Tuning a nanobody against a hydrogenase maturation protease

An arginine stands on a helix near the end of this target, a hydrogenase maturation protease from Planctomycetota. Around it lie small hydrophobic residues, a lysine and a glutamate, with strands and loops alongside. Our binder is a 122-residue nanobody that meets this surface with its CDR loops and part of its framework.

Target sequence: MKLAALVIGLGNTLRGDDALGPIAAERVRQVVDPQAVRVINRCEPTPDLALELSKTGRAVFLDASIEGPADRVLVRRLQETHAAEALGHQLSLGTLLSLTRRLYDDVPEAFAITFPGRTFELSDRCLTPEAESAVATMVAKTLRVIESKQVIADA

Starting nanobody: QVQLQESGGGLVQAGGSLRLSCAASGSIFRDNTMGWYRQAPGKEREFVATITRLGIPVYADSVKGRFTISRDNAKNTVYLQMNSLKPEDTAVYYCAVDPVDLDRPYDDFAYWGQGTQVTVSS

The predicted pose of the binder on its target:
């Protein structure tokens, strides 16, 4: 049986609010069926994730952002993007999805769930109070996305 | 039209318990994540707990271990059992629906009830 969902925490756990993605992802891991939902942590998107993405129908990326509405969790459906952008810069999630289709001809519905980080420096506390309070919301939104009973076709 | 009706709030001494209820229309309830948020005077509204369509709860760290969220799908009702209450739990508690519409980019459109006051005296 293929995985129902893949959850990917992005960020460096040693750098303040950049730990937000991995922290939220680990809390998702604690409440899901590990035979149905796989959770992976990475500092940044890498091409090897294309294989994992090809094995699931639904993927959620959890990350801190540097821009966005203050104190709000953003849920976005991701779209494939053309490879020209990726070849010159770090791998974007849209380019990772395009790579997944090119290599394996199978791409999940993918979502990014983000919250704007306030600090990315080492500290005694992993997250700012704002980011700490956002973790639970990010987990709740992730669970809602992976439990959705219906895929919206041709949206 | 969305209808959310909270009940069960009141005045209680520290260490006491309250059980909040929220009845929702059936079409809003059965497919959606249900939740509780709270707002103390002079503070931003904060997440308390949610429970998914499949019954998986998520709690804010400040209430984990003391509060239990549950849902009764036959009654279209979500509950929040609040034990070991502290003065810091004093707030208006709002029932909320977290929409399942995957095309929405934000959570700004969650439906909210009118709220029920919880006051915890020291």
């Amino acid at each position: 049986m293929k995985l129902a969902a893949l959850v990917i925490g992005l960020g460096n756990t040693l750098r303040g609010d950049d730990a937000l993605g991995p922290i939220a992802a680990e809390r998702v891991r604690q409440v899901v069926d590990p035979q149905a939902v796989r959770v992976i942590n990475r500092c940044e998107p890498t091409p090897d994730l294309a294989l994992e993405l090809s094995k699931t129908g639904r993927a959620v990326f959890l990350d801190a952002s540097i821009e966005g509405p203050a104190d709000r969790v953003l849920v976005r459906r991701l779209q494939e993007t053309h490879a020209a952008e990726a070849l010159g810069h770090q791998l974007s999630l849209g380019t990772l999805l395009s790579l997944t289709r090119r290599l394996y001809d199978d791409v999940p519905e993918a979502f990014a769930i983000t919250f704007p980080g306030r600090t990315f420096e080492l500290s005694d506390r992993c997250l700012t109070p704002e980011a700490e309070s956002a973790v639970a919301t990010m987990v709740a939104k992730t669970l809602r996305v992976i439990e959705s009973k219906q895929v919206i076709a041709d949206a | 039209q969305v209808q959310l009706q909270e009940s069960g709030g009141g005045l209680v001494q520290a260490g006491g318990s309250l059980r909040l209820s929220c009845a929702a229309s059936g079409s809003i309830f059965r497919d959606n994540t249900m939740g509780w948020y709270r707002q103390a005077p002079g503070k931003e509204r904060e997440f308390v707990a949610t429970i998914t369509r499949l019954g998986i709860p998520v709690y804010a760290d400040s209430v984990k271990g003391r509060f239990t969220i549950s849902r009764d799908n036959a009654k279209n009702t979500v509950y929040l059992q609040m034990n070991s209450l502290k003065p810091e739990d004093t707030a208006v508690y709002y029932c909320a629906v977290d929409p399942v519409d995957l095309d929405r980019p934000y959570d700004d459109f969650a439906y909210w009830g009118q709220g029920t006051q919880v006051t915890v005296s020291s």

The arginine is target R144. Numbering runs sequentially along each chain and follows no antibody scheme. All structures and shifts in affinity here come from calculation, with no experiment to confirm them. Each candidate carries mutations in the nanobody and is compared with the incumbent, the best design so far.

1. Q: What does Y106K in CDR3 do? A: Predicted affinity decreases. The tyrosine rests against target P69 and L74, whereas the lysine finds no lasting partner. The nanobody also shifts, losing the hydrogen bond from its P99 backbone to target R144 and the salt bridge from its D103 to target R77. A flexible, charged chain seems a poor substitute for a ring on this nonpolar patch.

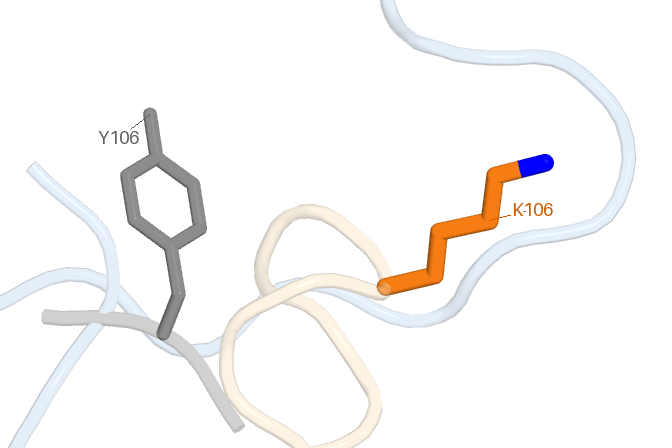
Y106K, with the old binder laid onto the new pose, the old side chain gray and the new one orange; target residues would be blue, but none is near enough to draw. The close-ups each come from a single predicted structure, whose polar contacts are dashed; the text counts only contacts that most of the models share.

2. Q: How does T52S in CDR2 fare? A: The calculation favors it, making it the incumbent. Serine gives up threonine's packing against target L143 and E147 but keeps the hydrogen bond to E147. Next door, binder R53 gains a backbone hydrogen bond to E147 and leans on target K149, despite their like charges. Removing a methyl group may let the loop settle more closely.

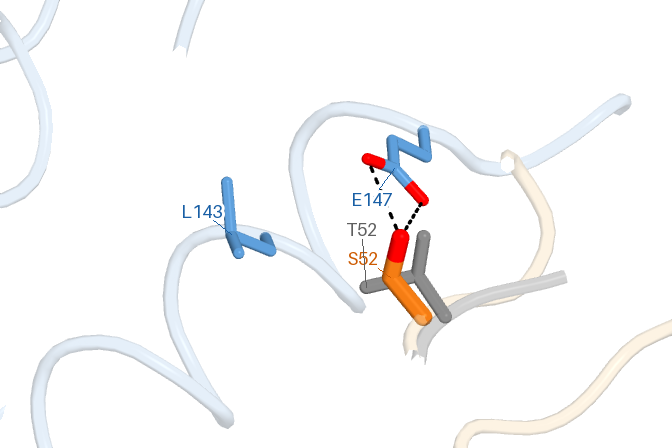
T52S beside target L143 and E147.

3. Q: What about S52N in CDR2 with L102F in CDR3? A: Predicted affinity drops sharply. Phenylalanine extends leucine's contact with target F111 to V75 and V145, but asparagine only grazes target E147, where serine makes a hydrogen bond. Binder L54 loses its backbone bond to E147 too, although binder R53 gains a salt bridge there. The disturbed CDR2 is a plausible cause, but neither mutation is tested alone.

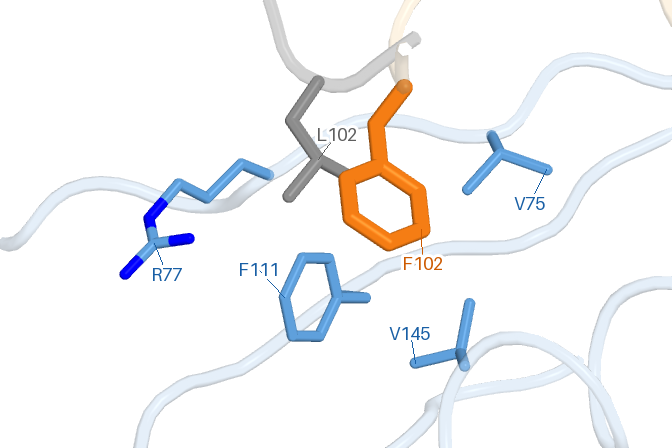
L102F with target V75, R77, F111 and V145.

4. Q: What comes of V58L in CDR2 plus P105D in CDR3? A: The pair is disfavored by the calculation. Valine covers target A136, V139 and A140; leucine keeps V139 and reaches V31, but leaves both alanines. Position 105 trades a faint touch on target L74 for faint ones on R76 and R77. The pose moves and binder T50 comes off A140, suggesting that leucine may be too long for this spot.

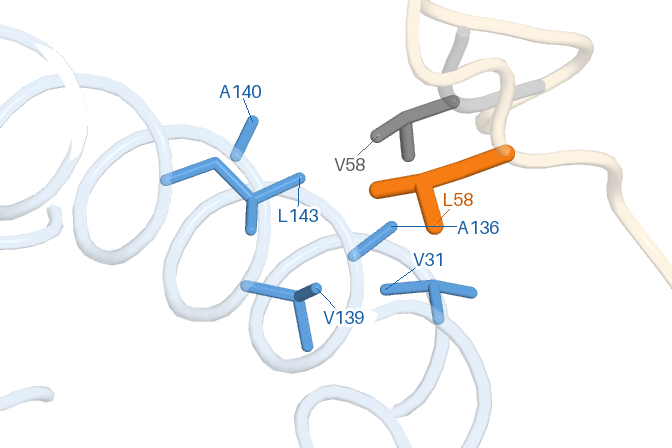
V58L among target V31, A136, V139, A140 and L143.

5. Q: And two tyrosines, N32Y in CDR1 and L54Y in CDR2? A: Predicted affinity decreases steeply. Binder N32 hydrogen-bonds to target R144, while its replacement merely brushes target D154. Y54 still lies against target E147 but lacks leucine's backbone bond to it, and binder R53 loses its hydrogen bonds there as well. The rings appear to add bulk at the expense of well-placed polar contacts.

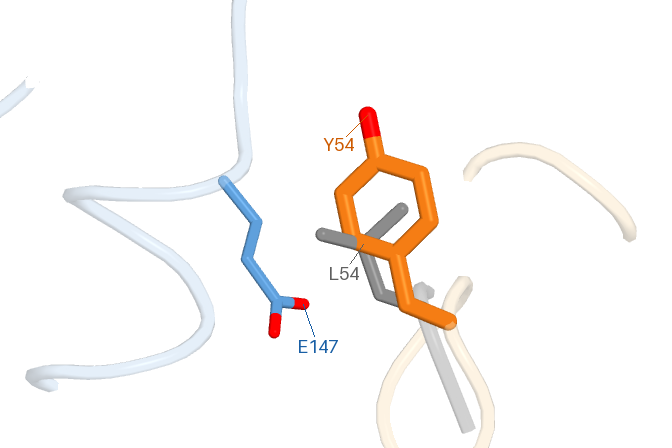
L54Y next to target E147.

6. Q: How do V100L and P105G, both in CDR3, compare? A: Predicted affinity increases, and both are carried forward. Valine meets only target R144, whereas leucine also reaches V145 and I152. Glycine, like the proline before it, hardly engages the target. Binder D98 gains a backbone hydrogen bond to R144, while binder D61 loses its salt bridge to target R27. Better hydrophobic coverage is a likely contributor, though a more flexible loop could also help.

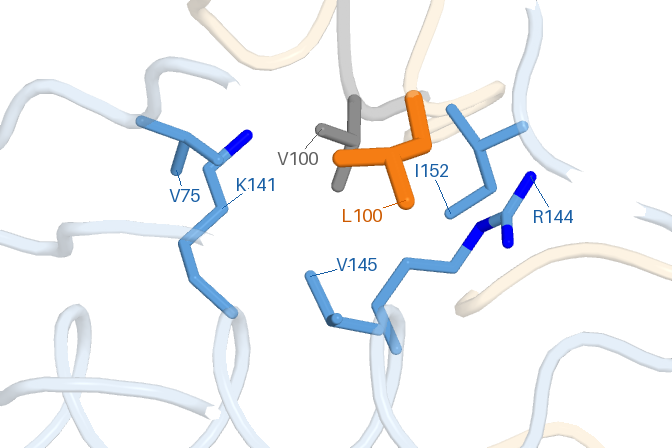
V100L with target V75, K141, R144, V145 and I152.

7. Q: What follows from D98W and F109Y in CDR3? A: The calculation prefers the incumbent. Tryptophan spreads over target T137, A140, K141 and R144, but forfeits aspartate's salt bridge to K141 and backbone bond to R144. Tyrosine fails to keep phenylalanine's contact with K141, and binder N32 and P99 lose their hydrogen bonds to R144. Extra surface apparently cannot repay these losses.

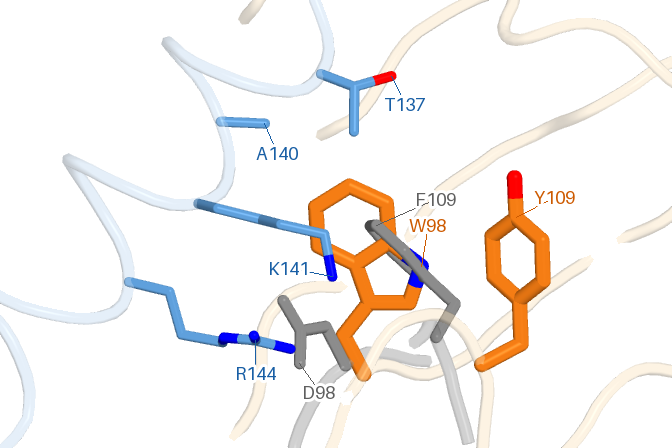
D98W and F109Y with target T137, A140, K141 and R144.

8. Q: What if T33I in CDR1 accompanies Y106K in CDR3? A: This candidate is strongly disfavored by the calculation. Isoleucine adds target A140 to threonine's contact with R144. Tyrosine, by now only skimming target L74 and V75, gives way to a lysine with no stable contact. These modest changes do not explain so large a drop.

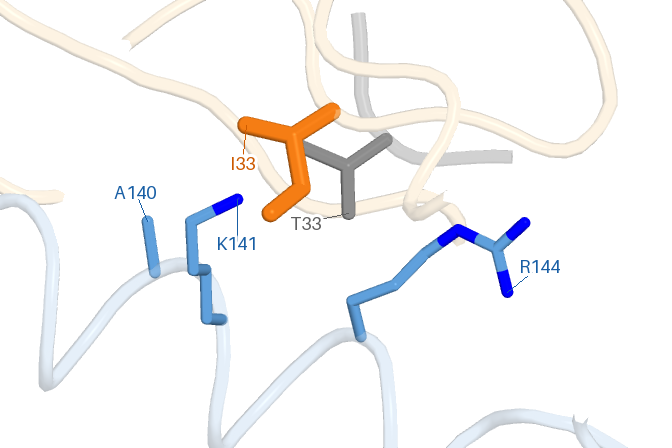
T33I near target A140, K141 and R144.

9. Q: How does L100P in CDR3 do alone? A: Predicted affinity falls. Proline makes a backbone hydrogen bond to target R144 but abandons leucine's packing on R144, V145 and I152. Binder L102 picks up V145, evidently without making up the difference. This single mutation supports the idea that leucine's nonpolar reach matters.

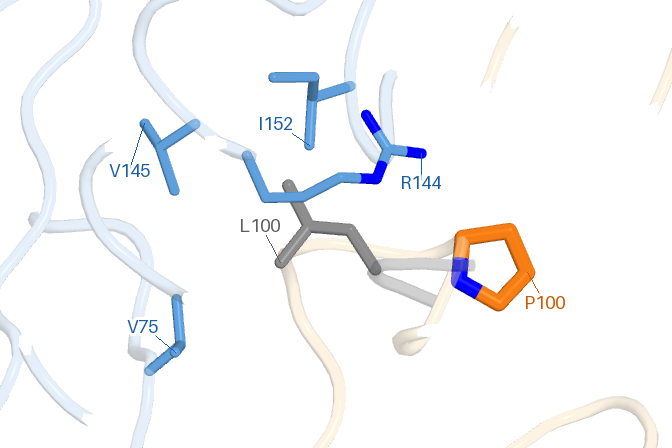
L100P with target V75, R144, V145 and I152.

10. Q: What about L100R with Y106T, both in CDR3? A: The calculation disfavors them. Arginine likewise exchanges leucine's packing for a backbone bond to target R144, and threonine, like tyrosine, makes only glancing contacts. Salt bridges form from binder D61 to target R27 and from binder D98 to R144, while binder N32 loses its bond to R144. New charge pairs seem not to replace the hydrophobic fit.

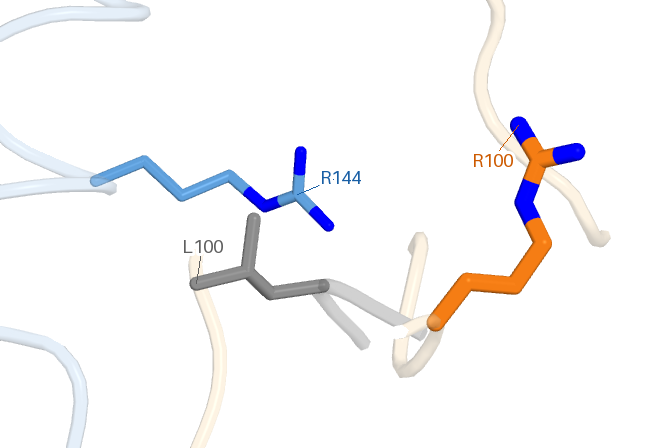
L100R beside target R144, with the old binder laid onto the new pose.

11. Q: Where does T33I in CDR1 lead when paired with R53N in CDR2? A: To a large decrease in predicted affinity. Isoleucine again touches target A140 and R144. Asparagine keeps the backbone bond to target E147, but loses arginine's bond to that residue's own backbone and its contact with K149. Binder D98 and P99 also lose their backbone bonds to R144. Both candidates with T33I fare badly, which casts suspicion on it without isolating it.

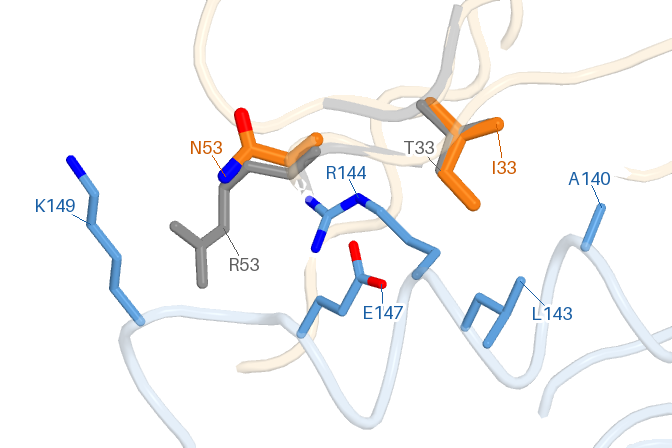
R53N and T33I with target A140, L143, R144, E147 and K149.

12. Q: What happens with V58A in CDR2 and D108R in CDR3? A: The calculation heavily disfavors the combination. In the incumbent, V58 sits on target A136 and V139, and D108 forms a salt bridge with target R72. The candidate cannot be placed reliably, so its contacts are unknown. A shrunken hydrophobic side chain and a positive charge facing R72 could each be to blame.

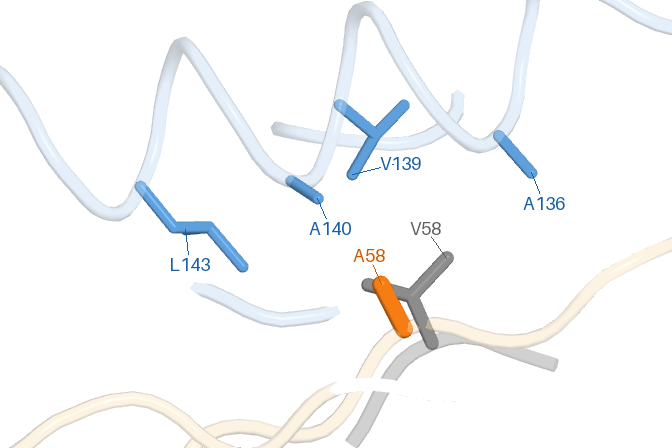
V58A with target A136, V139, A140 and L143.

13. Q: What do P99L and D103R bring to CDR3? A: Predicted affinity rises, and this candidate becomes the incumbent. Leucine preserves proline's backbone bond to target R144. Arginine reaches target A155, whereas aspartate has no persistent partner, and binder D61 regains its salt bridge to target R27. Those additions may help, but the credit cannot be divided between the mutations.

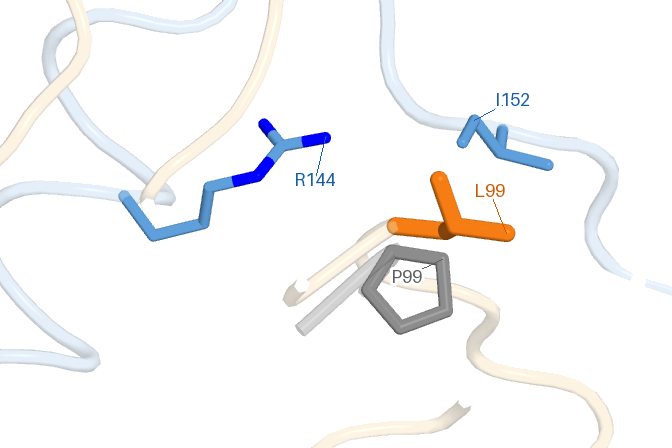
P99L near target R144 and I152.

14. Q: How do L100F and D107N in CDR3 fare? A: They are disfavored by the calculation. Phenylalanine stays on target R144 but swaps V145 for V75. Aspartate's packing and backbone-to-backbone bond with target V73 give way to a backbone bond from asparagine to target K141, and binder L99 loses its bond to R144. The loop seems to sit less well, through either mutation or both.

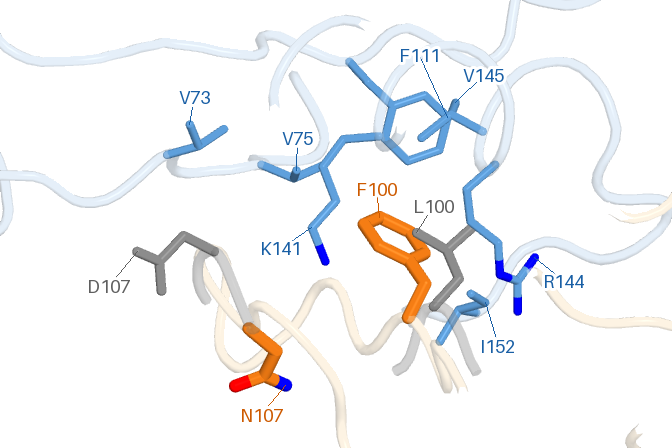
L100F and D107N with target V73, V75, F111, K141, R144, V145 and I152.

15. Q: What does V58T in CDR2 do? A: Predicted affinity decreases greatly. Threonine retains target A136 and A140 but loses V139. In CDR3, the backbone bond to target R144 passes from L99 to L100, and D101 gains a hydrogen bond to target Q150. Since threonine is nearly valine's shape, the likely cost is a hydroxyl placed against a nonpolar surface.

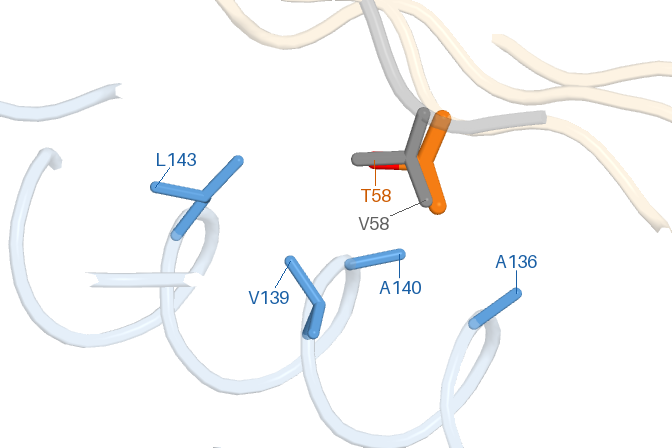
V58T with target A136, V139, A140 and L143.

The best design is candidate 13, carrying T52S, P99L, V100L, D103R and P105G. The calculation favors it over the start by a wide margin and models its interface confidently.

Final nanobody: QVQLQESGGGLVQAGGSLRLSCAASGSIFRDNTMGWYRQAPGKEREFVATISRLGIPVYADSVKGRFTISRDNAKNTVYLQMNSLKPEDTAVYYCAVDLLDLRRGYDDFAYWGQGTQVTVSS

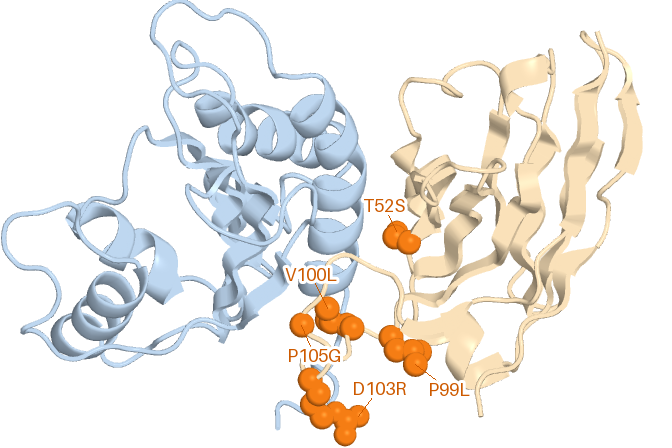
The final complex, with the target pale blue, the binder pale orange and side chains that differ from the start as orange spheres.

So what does this target want? The predictions favor nonpolar side chains of the right size along its helix. Valine at binder position 58 covers target A136, V139 and A140, flanked by binder F47 and I56. Leucine at position 100 covers target R144 and V145, while binder L102 lies on target V75 and F111.

They also favor keeping the polar anchors. Target E147 takes a small hydroxyl from serine at 52, along with hydrogen bonds from binder R53 and L54. Target R144 is held by binder N32 and the backbone at 98 and 99, target K141 pairs with binder D98, and target V73 meets the backbone of binder D107.

The clearest things to avoid, on these predictions, are threonine at 58, proline at 100 and lysine at 106. Paired mutations also argue, less directly, against resizing 58, enlarging 52, placing isoleucine at 33, and trading hydrogen bonds or salt bridges for aromatic bulk.